# Single-residue edits to a nanobody against a Bacillota protein

The target was the aryl-sulfate sulfotransferase N-terminal domain-containing protein from Bacillota.

Target sequence (possibly one domain of the protein): MTNPYGTNTTSVYMYFKTSDELQATYTIHCEGYNDFSRTLNNNTLSGYTTNHEYLLVGAISGQINTITVTLTNKQGNPVDTLSWSYNAPSLQGGD

Starting nanobody sequence: QVQLVESVGGLVQPGDSLRLSCAASGPGSNPYVMAWFRQVPGKEREFVSHILLLGTSYYADSVEGRFTISRDSAKRTVYLQMNTLAPEDTAAYYCAALRDTEGPGPDPSDYESWGQGTLVTVSS

Predicted structure:
Amino acid sequence: MTNPYGTNTTSVYMYFKTSDELQATYTIHCEGYNDFSRTLNNNTLSGYTTNHEYLLVGAISGQINTITVTLTNKQGNPVDTLSWSYNAPSLQGGD
Amino acid sequence: QVQLVESVGGLVQPGDSLRLSCAASGPGSNPYVMAWFRQVPGKEREFVSHILLLGTSYYADSVEGRFTISRDSAKRTVYLQMNTLAPEDTAAYYCAALRDTEGPGPDPSDYESWGQGTLVTVSS
């Protein structure tokens, strides 16, 4: 199965909990590529939740990616931001 | 492709409970999303519930509080416990799976694999 968001990309699995209901947005930056961003809505109509289980698509395989996750409250204010470097592995075969 | 096989459904009385299971096998048999849909003849498939790898779940309003989805990743099986069944729950129930998405949702067109369906009839 190919990644639907682009050739040569890797997905990153994330899991965490928050005390308040928050909505997550992530951005992936890789030198030489356009930034890729999505707001995460795991089948919640509002997208706000305390239990955050996500698959972040769009990291460029075999490259160093900077991933930024911003958590926003229902008033639209960012309340936490995480950013880290992710050295994405080369994809292995297998659907 | 992951292969999905639902358990046998049944004929039950209003107020009864029934538990469905769906066993996944083959390549990708532990997909990120597993879901239940249902379909009444002449209507489109209706989202019932989905569950992610660690148990994060979501339900359609019409079943929330009565149905519980659960998942045993070691057995590669998803379950649907249906309590307080009513005649409007009569439908063919389908198991579905989706390997990769950043936004799993209720649209049946987004799901990649489907079981054959199993009939649940709640007498009126």

All structures and effects on binding described here were computed, not measured.

## 1. Leu54Arg

Our model estimated that Leu54Arg, in the binder's CDR2, greatly boosted binding. Leu54 had rested against the target's Tyr13, Tyr15 and Glu53, with a backbone hydrogen bond to Glu53. Arginine kept all of these except the Tyr13 contact. Elsewhere, the binder's Asp100 exchanged contact with target Leu55 for a hydrogen bond to Ser11, and framework Phe47 left target Asn43. A positive charge beside Glu53 may have helped, although no salt bridge appeared. This candidate became the parent sequence.

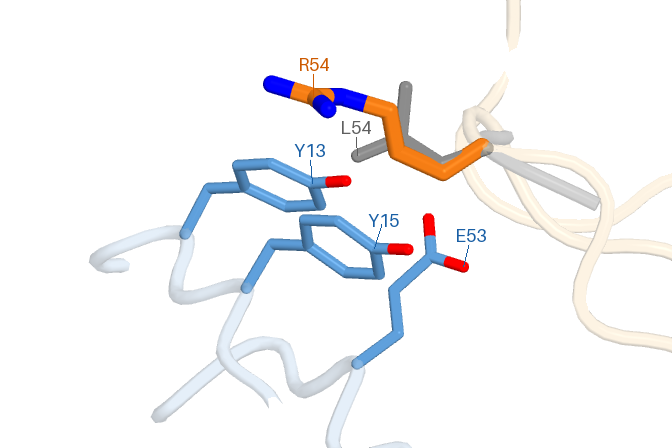
Leu54Arg, with the old side chain in gray, the new one in orange, and the target's Tyr13, Tyr15 and Glu53 in blue. These views use one predicted model apiece and draw its polar contacts as dashes; the description keeps to bonds found in a majority of the models.

## 2. Ser57Thr

The Ser57Thr candidate was expected to bind the target much more weakly than the parent sequence. Neither serine nor threonine at this CDR2 position made a lasting contact with the target, so the contacts did not explain the loss. The branched side chain may have disturbed the local backbone. Ser57 was retained.

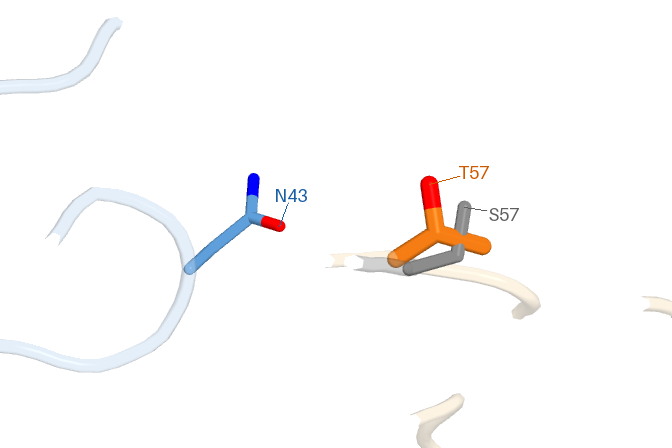
The binder's Ser57Thr edit, shown with target Asn43.

## 3. Asp100Ile

With Asp100Ile in CDR3, predicted affinity for the target decreased. Aspartate had formed a hydrogen bond to the target's Ser11, whereas isoleucine, whose side chain cannot do so, lay against target Leu55. The binder's Glu102 also lost contact with target Leu40. The new hydrophobic contact apparently did not repay these losses, and the edit was dropped.

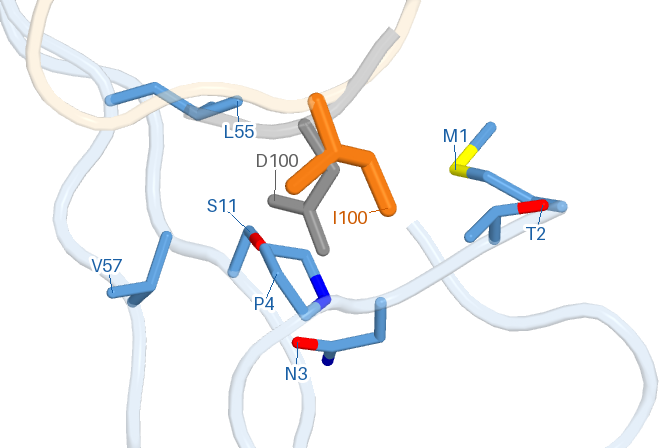
Asp100Ile among target residues including Ser11, Leu55 and Val57.

## 4. Pro104Thr

Pro104Thr, also in CDR3, sharply weakened modelled binding. In the parent sequence, proline only grazed the target loop at Asn41, Asn42 and Asn43, yet with threonine the binder could not be placed reliably. Because proline restricts backbone rotation, its value may have lain in shaping CDR3. The parent sequence was kept.

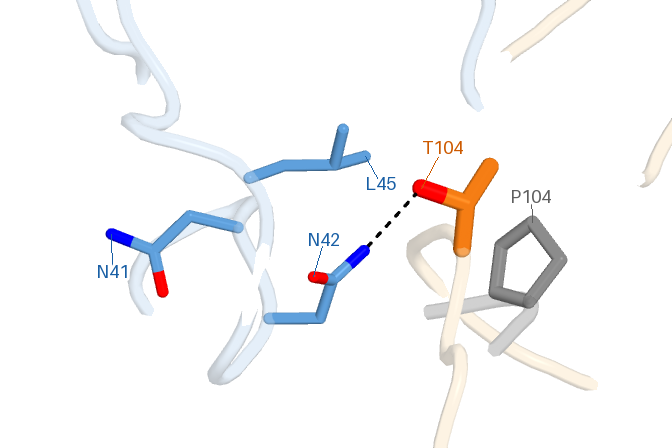
Pro104Thr with the target's Asn41, Asn42 and Leu45.

## 5. Gly55Asp

The model estimated that Gly55Asp, in CDR2, severely diminished binding. The binder's Gly55 had made only marginal contact with target Glu53, and the candidate gave no dependable bound arrangement. Aspartate might have been repelled by Glu53, or the CDR2 turn might have needed backbone angles that glycine adopts most easily. Glycine stayed.

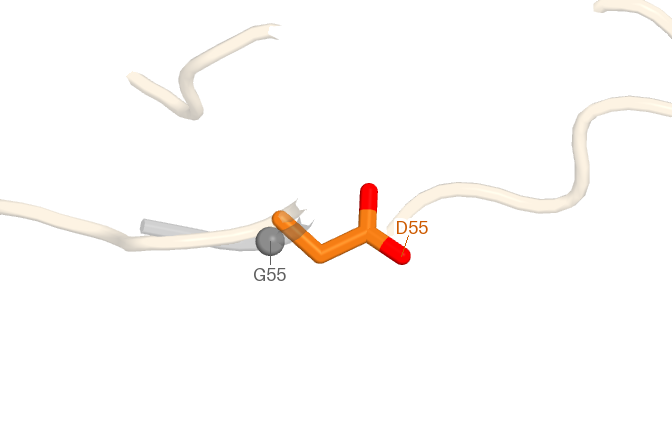
Gly55Asp laid onto the pose of the parent sequence, with no target residue near enough to be drawn.

## 6. Gly105Lys

Compared with the parent sequence, the Gly105Lys candidate was expected to bind far more weakly. This CDR3 glycine had no persistent partner on the target, and the complex with lysine was too uncertain to interpret. Contacts therefore offered no explanation, although a glycine between the binder's Pro104 and Pro106 could have permitted a bend that lysine disfavored. The edit was discarded.

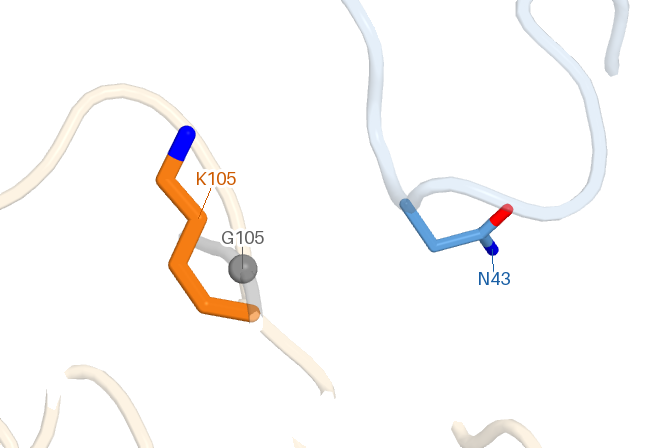
The binder's Gly105Lys edit and the target's Asn43.

## 7. Gly103Asp

The computed affinity of the Gly103Asp candidate increased. Glycine at this CDR3 position had brushed target Asn41, and aspartate touched Asn42 and Asn43 just as lightly. The clearer changes lay elsewhere in the binder: Thr56 gained a backbone hydrogen bond to target Glu53, and Pro106 settled against target Asn43. The benefit may thus have been indirect, with a less flexible residue steadying the loop. Asp103 joined Arg54 in the parent sequence.

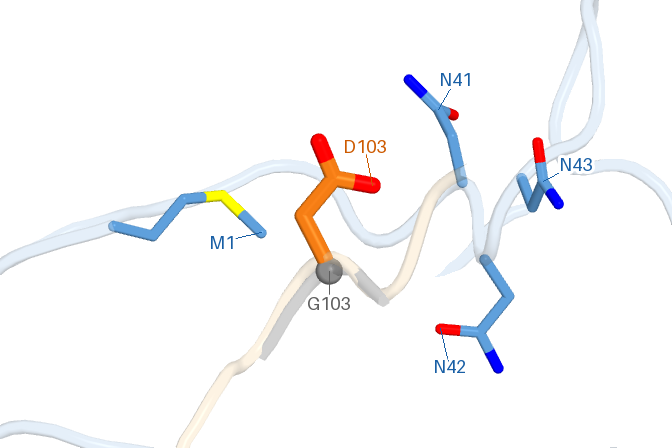
Gly103Asp with the target's Met1, Asn41, Asn42 and Asn43.

## 8. Pro104Arg

Pro104Arg was predicted to weaken binding greatly. In the updated parent sequence, Pro104 sat against target Asn42 and shared a backbone-to-backbone hydrogen bond with Asn43. Arginine lost that bond, kept the Asn42 contact, and formed hydrogen bonds to Asn42 and the backbone of target Glu53. The binder shifted, bringing its Tyr58 against target Leu45 and ending the packing of its His50 against Asn43.

Since threonine had also fared badly here, the proline ring probably supplied a geometry that extra hydrogen bonds could not replace. Pro104 was retained.

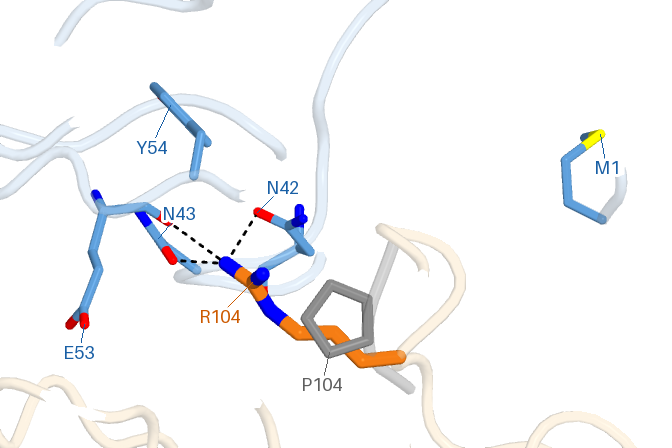
Pro104Arg with target residues including Asn42, Asn43 and Glu53.

## 9. Arg54Leu

By the model's estimate, Arg54Leu, which restored the starting CDR2 residue, diminished binding. Leucine regained contact with target Tyr13 while preserving the interactions with Tyr15 and Glu53, and the binder's Glu102 gained a hydrogen bond to target Tyr5. These added contacts did not account for the decline. Arginine had now been favored both with and without Asp103, consistent with an electrostatic benefit near Glu53, and it remained in the parent sequence.

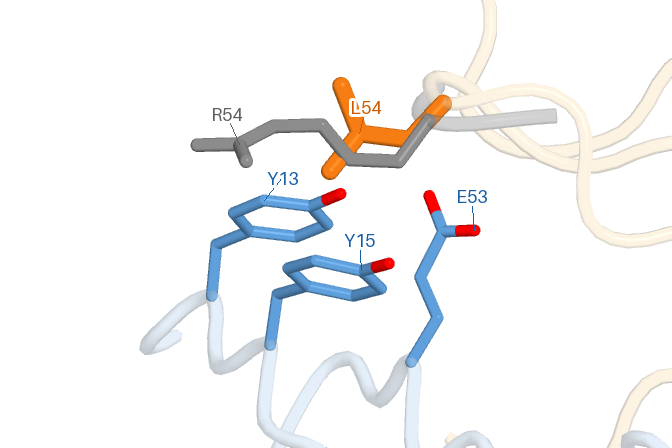
Arg54Leu beside the target's Tyr13, Tyr15 and Glu53.

## 10. Leu52Met

The Leu52Met candidate was expected to bind less tightly than the parent sequence. Both side chains at this CDR2 position lay against target Glu53, so the contacts left the difference unexplained. Branched leucine may have filled the space with less conformational cost than the more flexible methionine. The edit was not carried forward.

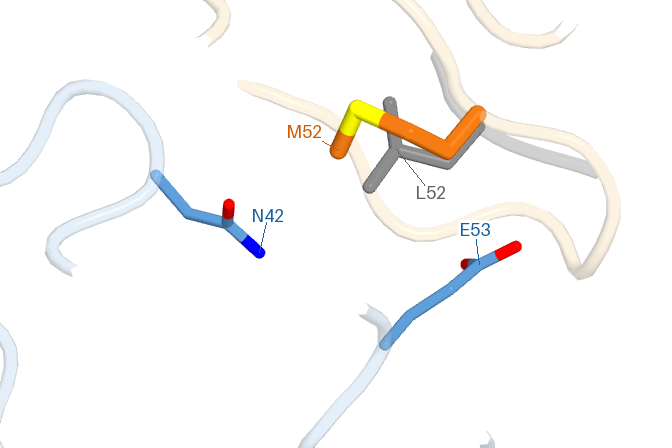
Leu52Met shown with target Asn42 and Glu53.

## 11. Thr101Val

Predicted affinity fell with Thr101Val, which replaced a hydroxyl with a methyl group in CDR3. Both residues only skimmed the target's Leu55 and Val57. However, the binder's Asp103 gained contact with target Asn41 and hydrogen bonds to the backbones of Asn41 and Asn42. Meanwhile, target Asn43 lost its hydrogen bond with the binder's His50 and its contact with Pro106. The hold on Asn43 may have been worth more than the new interactions. Thr101 was kept.

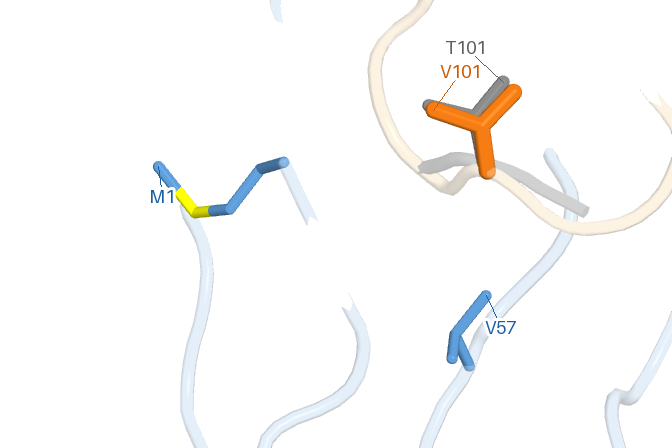
Thr101Val with the target's Met1 and Val57.

## 12. Tyr32Val

Tyr32Val, in CDR1, severely weakened computed binding. Tyrosine had nestled among the target's Tyr13, Tyr54 and Leu55 and formed hydrogen bonds to the backbone of Glu53 and Leu55. Valine, short and lacking a hydroxyl, reached only Tyr13.

The binder also moved, losing the hydrogen bonds from His50 to target Asn43 and from Asp100 to target Ser11, along with the contact between Glu102 and target Val57. Such widespread losses suggested that Tyr32 helped to position the whole interface. The parent sequence was unchanged.

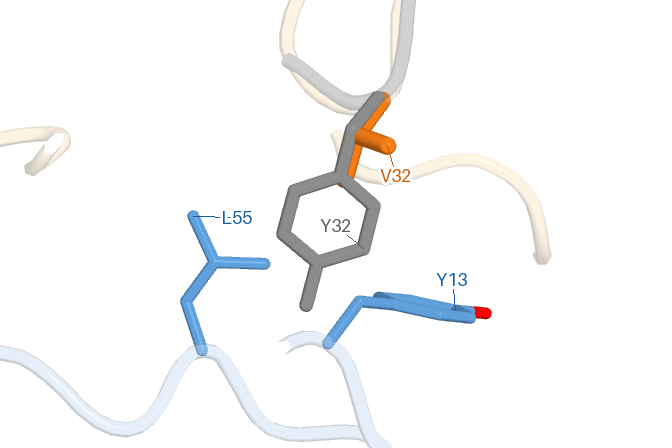
Tyr32Val with target Tyr13 and Leu55, the parent binder being laid onto the new pose.

## 13. Thr56Arg

Our model estimated a large loss of binding for Thr56Arg in CDR2. Threonine had formed hydrogen bonds to the target's Asn51 and Glu53, and had also engaged Glu53 through packing and a backbone hydrogen bond. With arginine, no trustworthy placement emerged. A positive charge near Glu53 was apparently not sufficient, perhaps because this site required a short side chain. The edit was rejected.

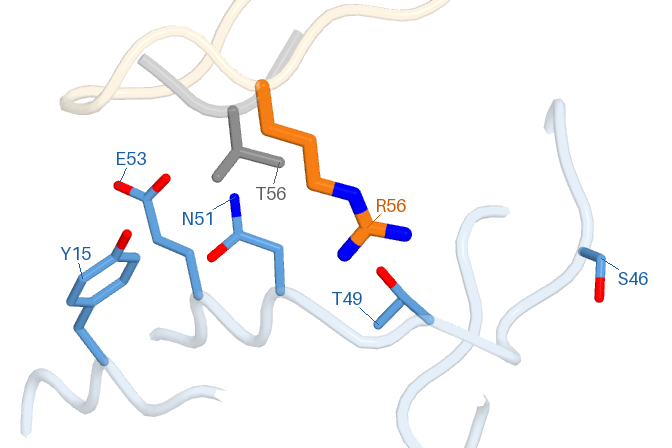
Thr56Arg among target residues including Tyr15, Asn51 and Glu53.

## 14. Thr56Ile

The Thr56Ile candidate was expected to bind far less tightly than the parent sequence. Its position on the target was uncertain, leaving no new contacts to assess. Isoleucine preserved the branching of threonine but added bulk and removed the hydroxyl that had bonded to target Asn51 and Glu53. Together, the edits at this position pointed to a need for a small, polar residue, and Thr56 stayed.

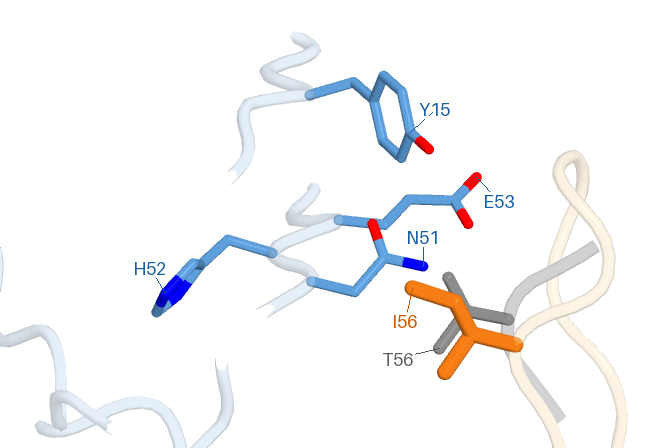
Thr56Ile with the target's Tyr15, Asn51, His52 and Glu53.

## 15. Glu102Arg

Modelled affinity dropped steeply with Glu102Arg, a charge reversal in CDR3. Glutamate had lain against the target's Tyr26, Arg38, Leu40 and Val57, forming a salt bridge with Arg38. The candidate yielded no reliable complex. The likeliest reason was that arginine removed the salt bridge and brought a bulky positive group toward another positive charge. The edit was not adopted.

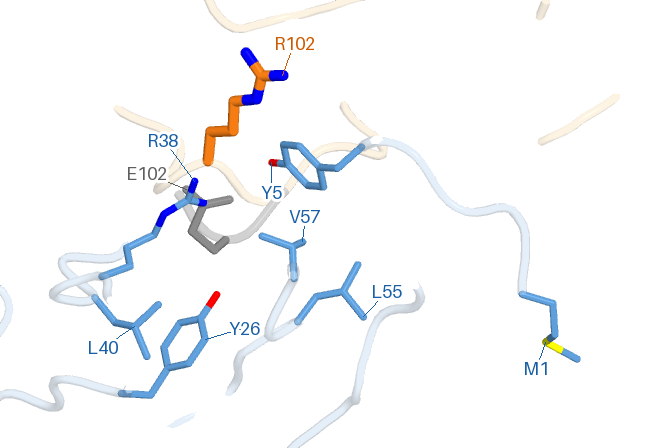
Glu102Arg among target residues including Tyr26, Arg38, Leu40 and Val57.

## 16. Tyr32Leu

Tyr32Leu greatly weakened binding in the prediction. The binder's orientation on the target could no longer be assigned with confidence. Although larger than valine, leucine likewise lacked the ring that had met target Tyr13, Tyr54 and Leu55 and the hydroxyl that had reached the target backbone. Hydrophobicity alone seemed inadequate at this CDR1 position, and tyrosine was retained.

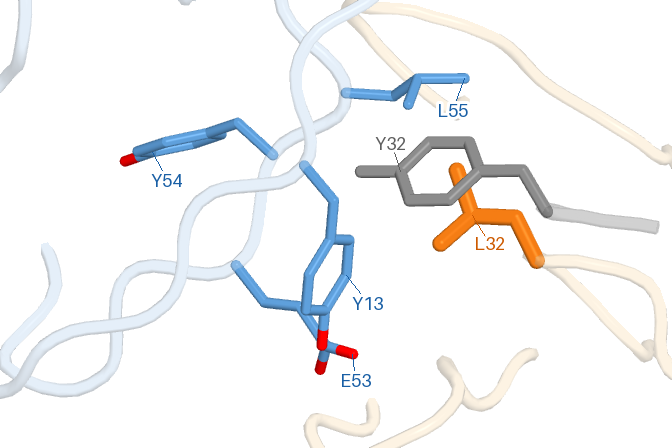
Tyr32Leu with the target's Tyr13, Glu53, Tyr54 and Leu55.

## 17. Glu102Asp

The model estimated that Glu102Asp boosted binding. Shorter by one methylene group, aspartate preserved the salt bridge to target Arg38 and the packing against Tyr26, Arg38 and Val57. It gave up contact with target Leu40 and gained a hydrogen bond to Tyr26. Read alongside Glu102Arg, this suggested that the site favored a negative charge and that the shorter side chain placed it better between Arg38 and Tyr26. The candidate became the parent sequence.

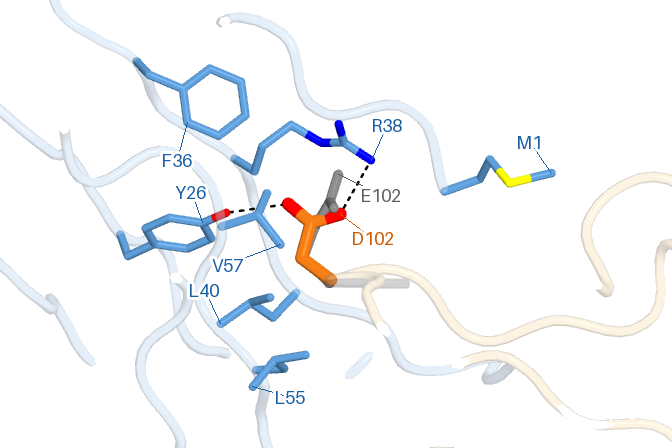
Glu102Asp with target residues including Tyr26, Arg38, Leu40 and Val57.

## 18. Tyr32Asp

Much weaker binding was expected of the Tyr32Asp candidate than of the parent sequence. Aspartate made only glancing contact with target Leu55, losing the packing and hydrogen bonds of tyrosine. The binder also lost the hydrogen bond from His50 to target Asn43, and the contacts of Leu53 with target Tyr13 and of Pro104 with target Asn42. Its Asp103 gained contacts with target Leu40 and Asn41, including a hydrogen bond to the Asn41 backbone, but these apparently did not compensate.

Neither aliphatic nor acidic residues had substituted for Tyr32, implying that its reach, ring and hydroxyl were useful in combination. The edit was dropped.

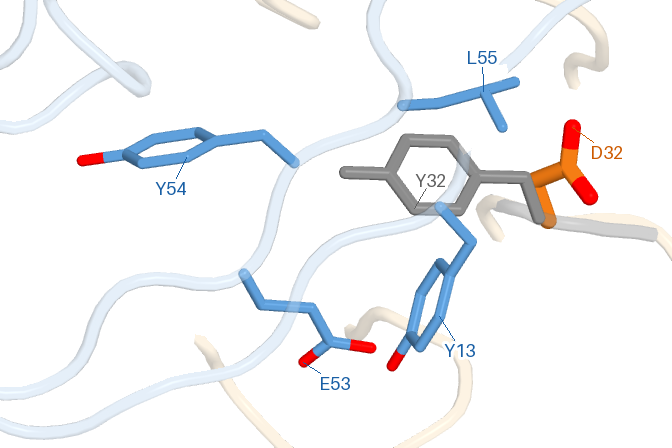
Tyr32Asp shown with target Tyr13, Glu53, Tyr54 and Leu55.

## 19. Tyr58Phe

The predicted affinity of the Tyr58Phe candidate was roughly maintained. Phenylalanine at this CDR2 position leaned against target Asn43 as tyrosine had done, suggesting that the ring made the contact and the hydroxyl added little. With no clear gain, the parent sequence kept Tyr58.

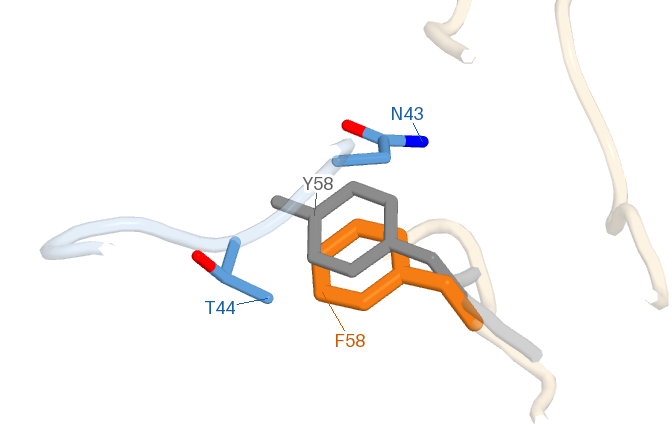
Tyr58Phe with the target's Asn43 and Thr44.

## The resulting design and the target's preferences

The best design overall carried Leu54Arg, Glu102Asp and Gly103Asp. It was predicted to bind far better than the starting nanobody, and its interface was modelled with confidence.

Final sequence: QVQLVESVGGLVQPGDSLRLSCAASGPGSNPYVMAWFRQVPGKEREFVSHILLRGTSYYADSVEGRFTISRDSAKRTVYLQMNTLAPEDTAAYYCAALRDTDDPGPDPSDYESWGQGTLVTVSS

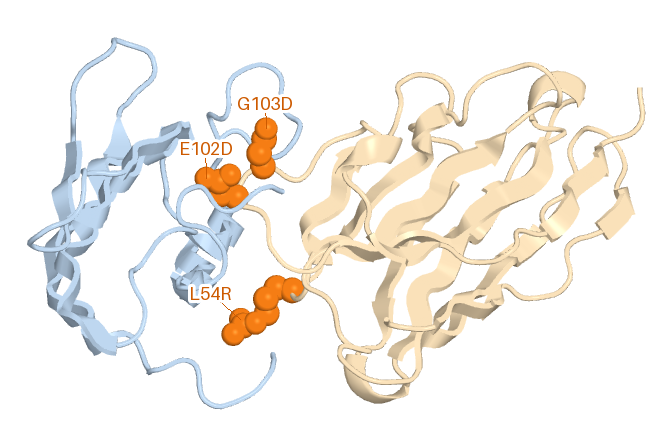
The whole final complex, with the target in pale blue, the binder in pale orange, and the side chains that differ from the start as orange spheres.

The predictions favored a binder that held the target strand around Glu53 with both CDR1 and CDR2. In CDR1 they favored tyrosine at position 32, with its ring against target Tyr13, Tyr54 and Leu55 and its hydroxyl bonded to the backbone. In CDR2 they preferred a small, hydrogen-bonding threonine at 56, facing target Asn51 and Glu53, together with arginine over leucine at 54 and leucine over methionine at 52. The backbones of the binder's Leu53 and Arg54 added hydrogen bonds to the same glutamate.

In CDR3, the predictions favored short acidic residues: Asp102 to pair with target Arg38 and Tyr26, Asp100 to bond with target Ser11, and Asp103, which probably acted through loop shape. The target loop at Asn42 and Asn43 was held by the binder's Pro104, supported at Asn43 by His50, Pro106 and a ring at position 58, where tyrosine and phenylalanine served about equally. The binder's His50, Leu53 and Pro106 were never edited, so their preferences remained untested.

The changes to avoid, according to the predictions, were smaller nonaromatic residues at binder position 32, bulkier residues at 56, a positive charge at 102, hydrophobic replacements at 100 and 101, and loss of Pro104. They also favored keeping Gly55, Ser57 and Gly105, where the edits tried were very costly even though the original residues made little or no contact with the target.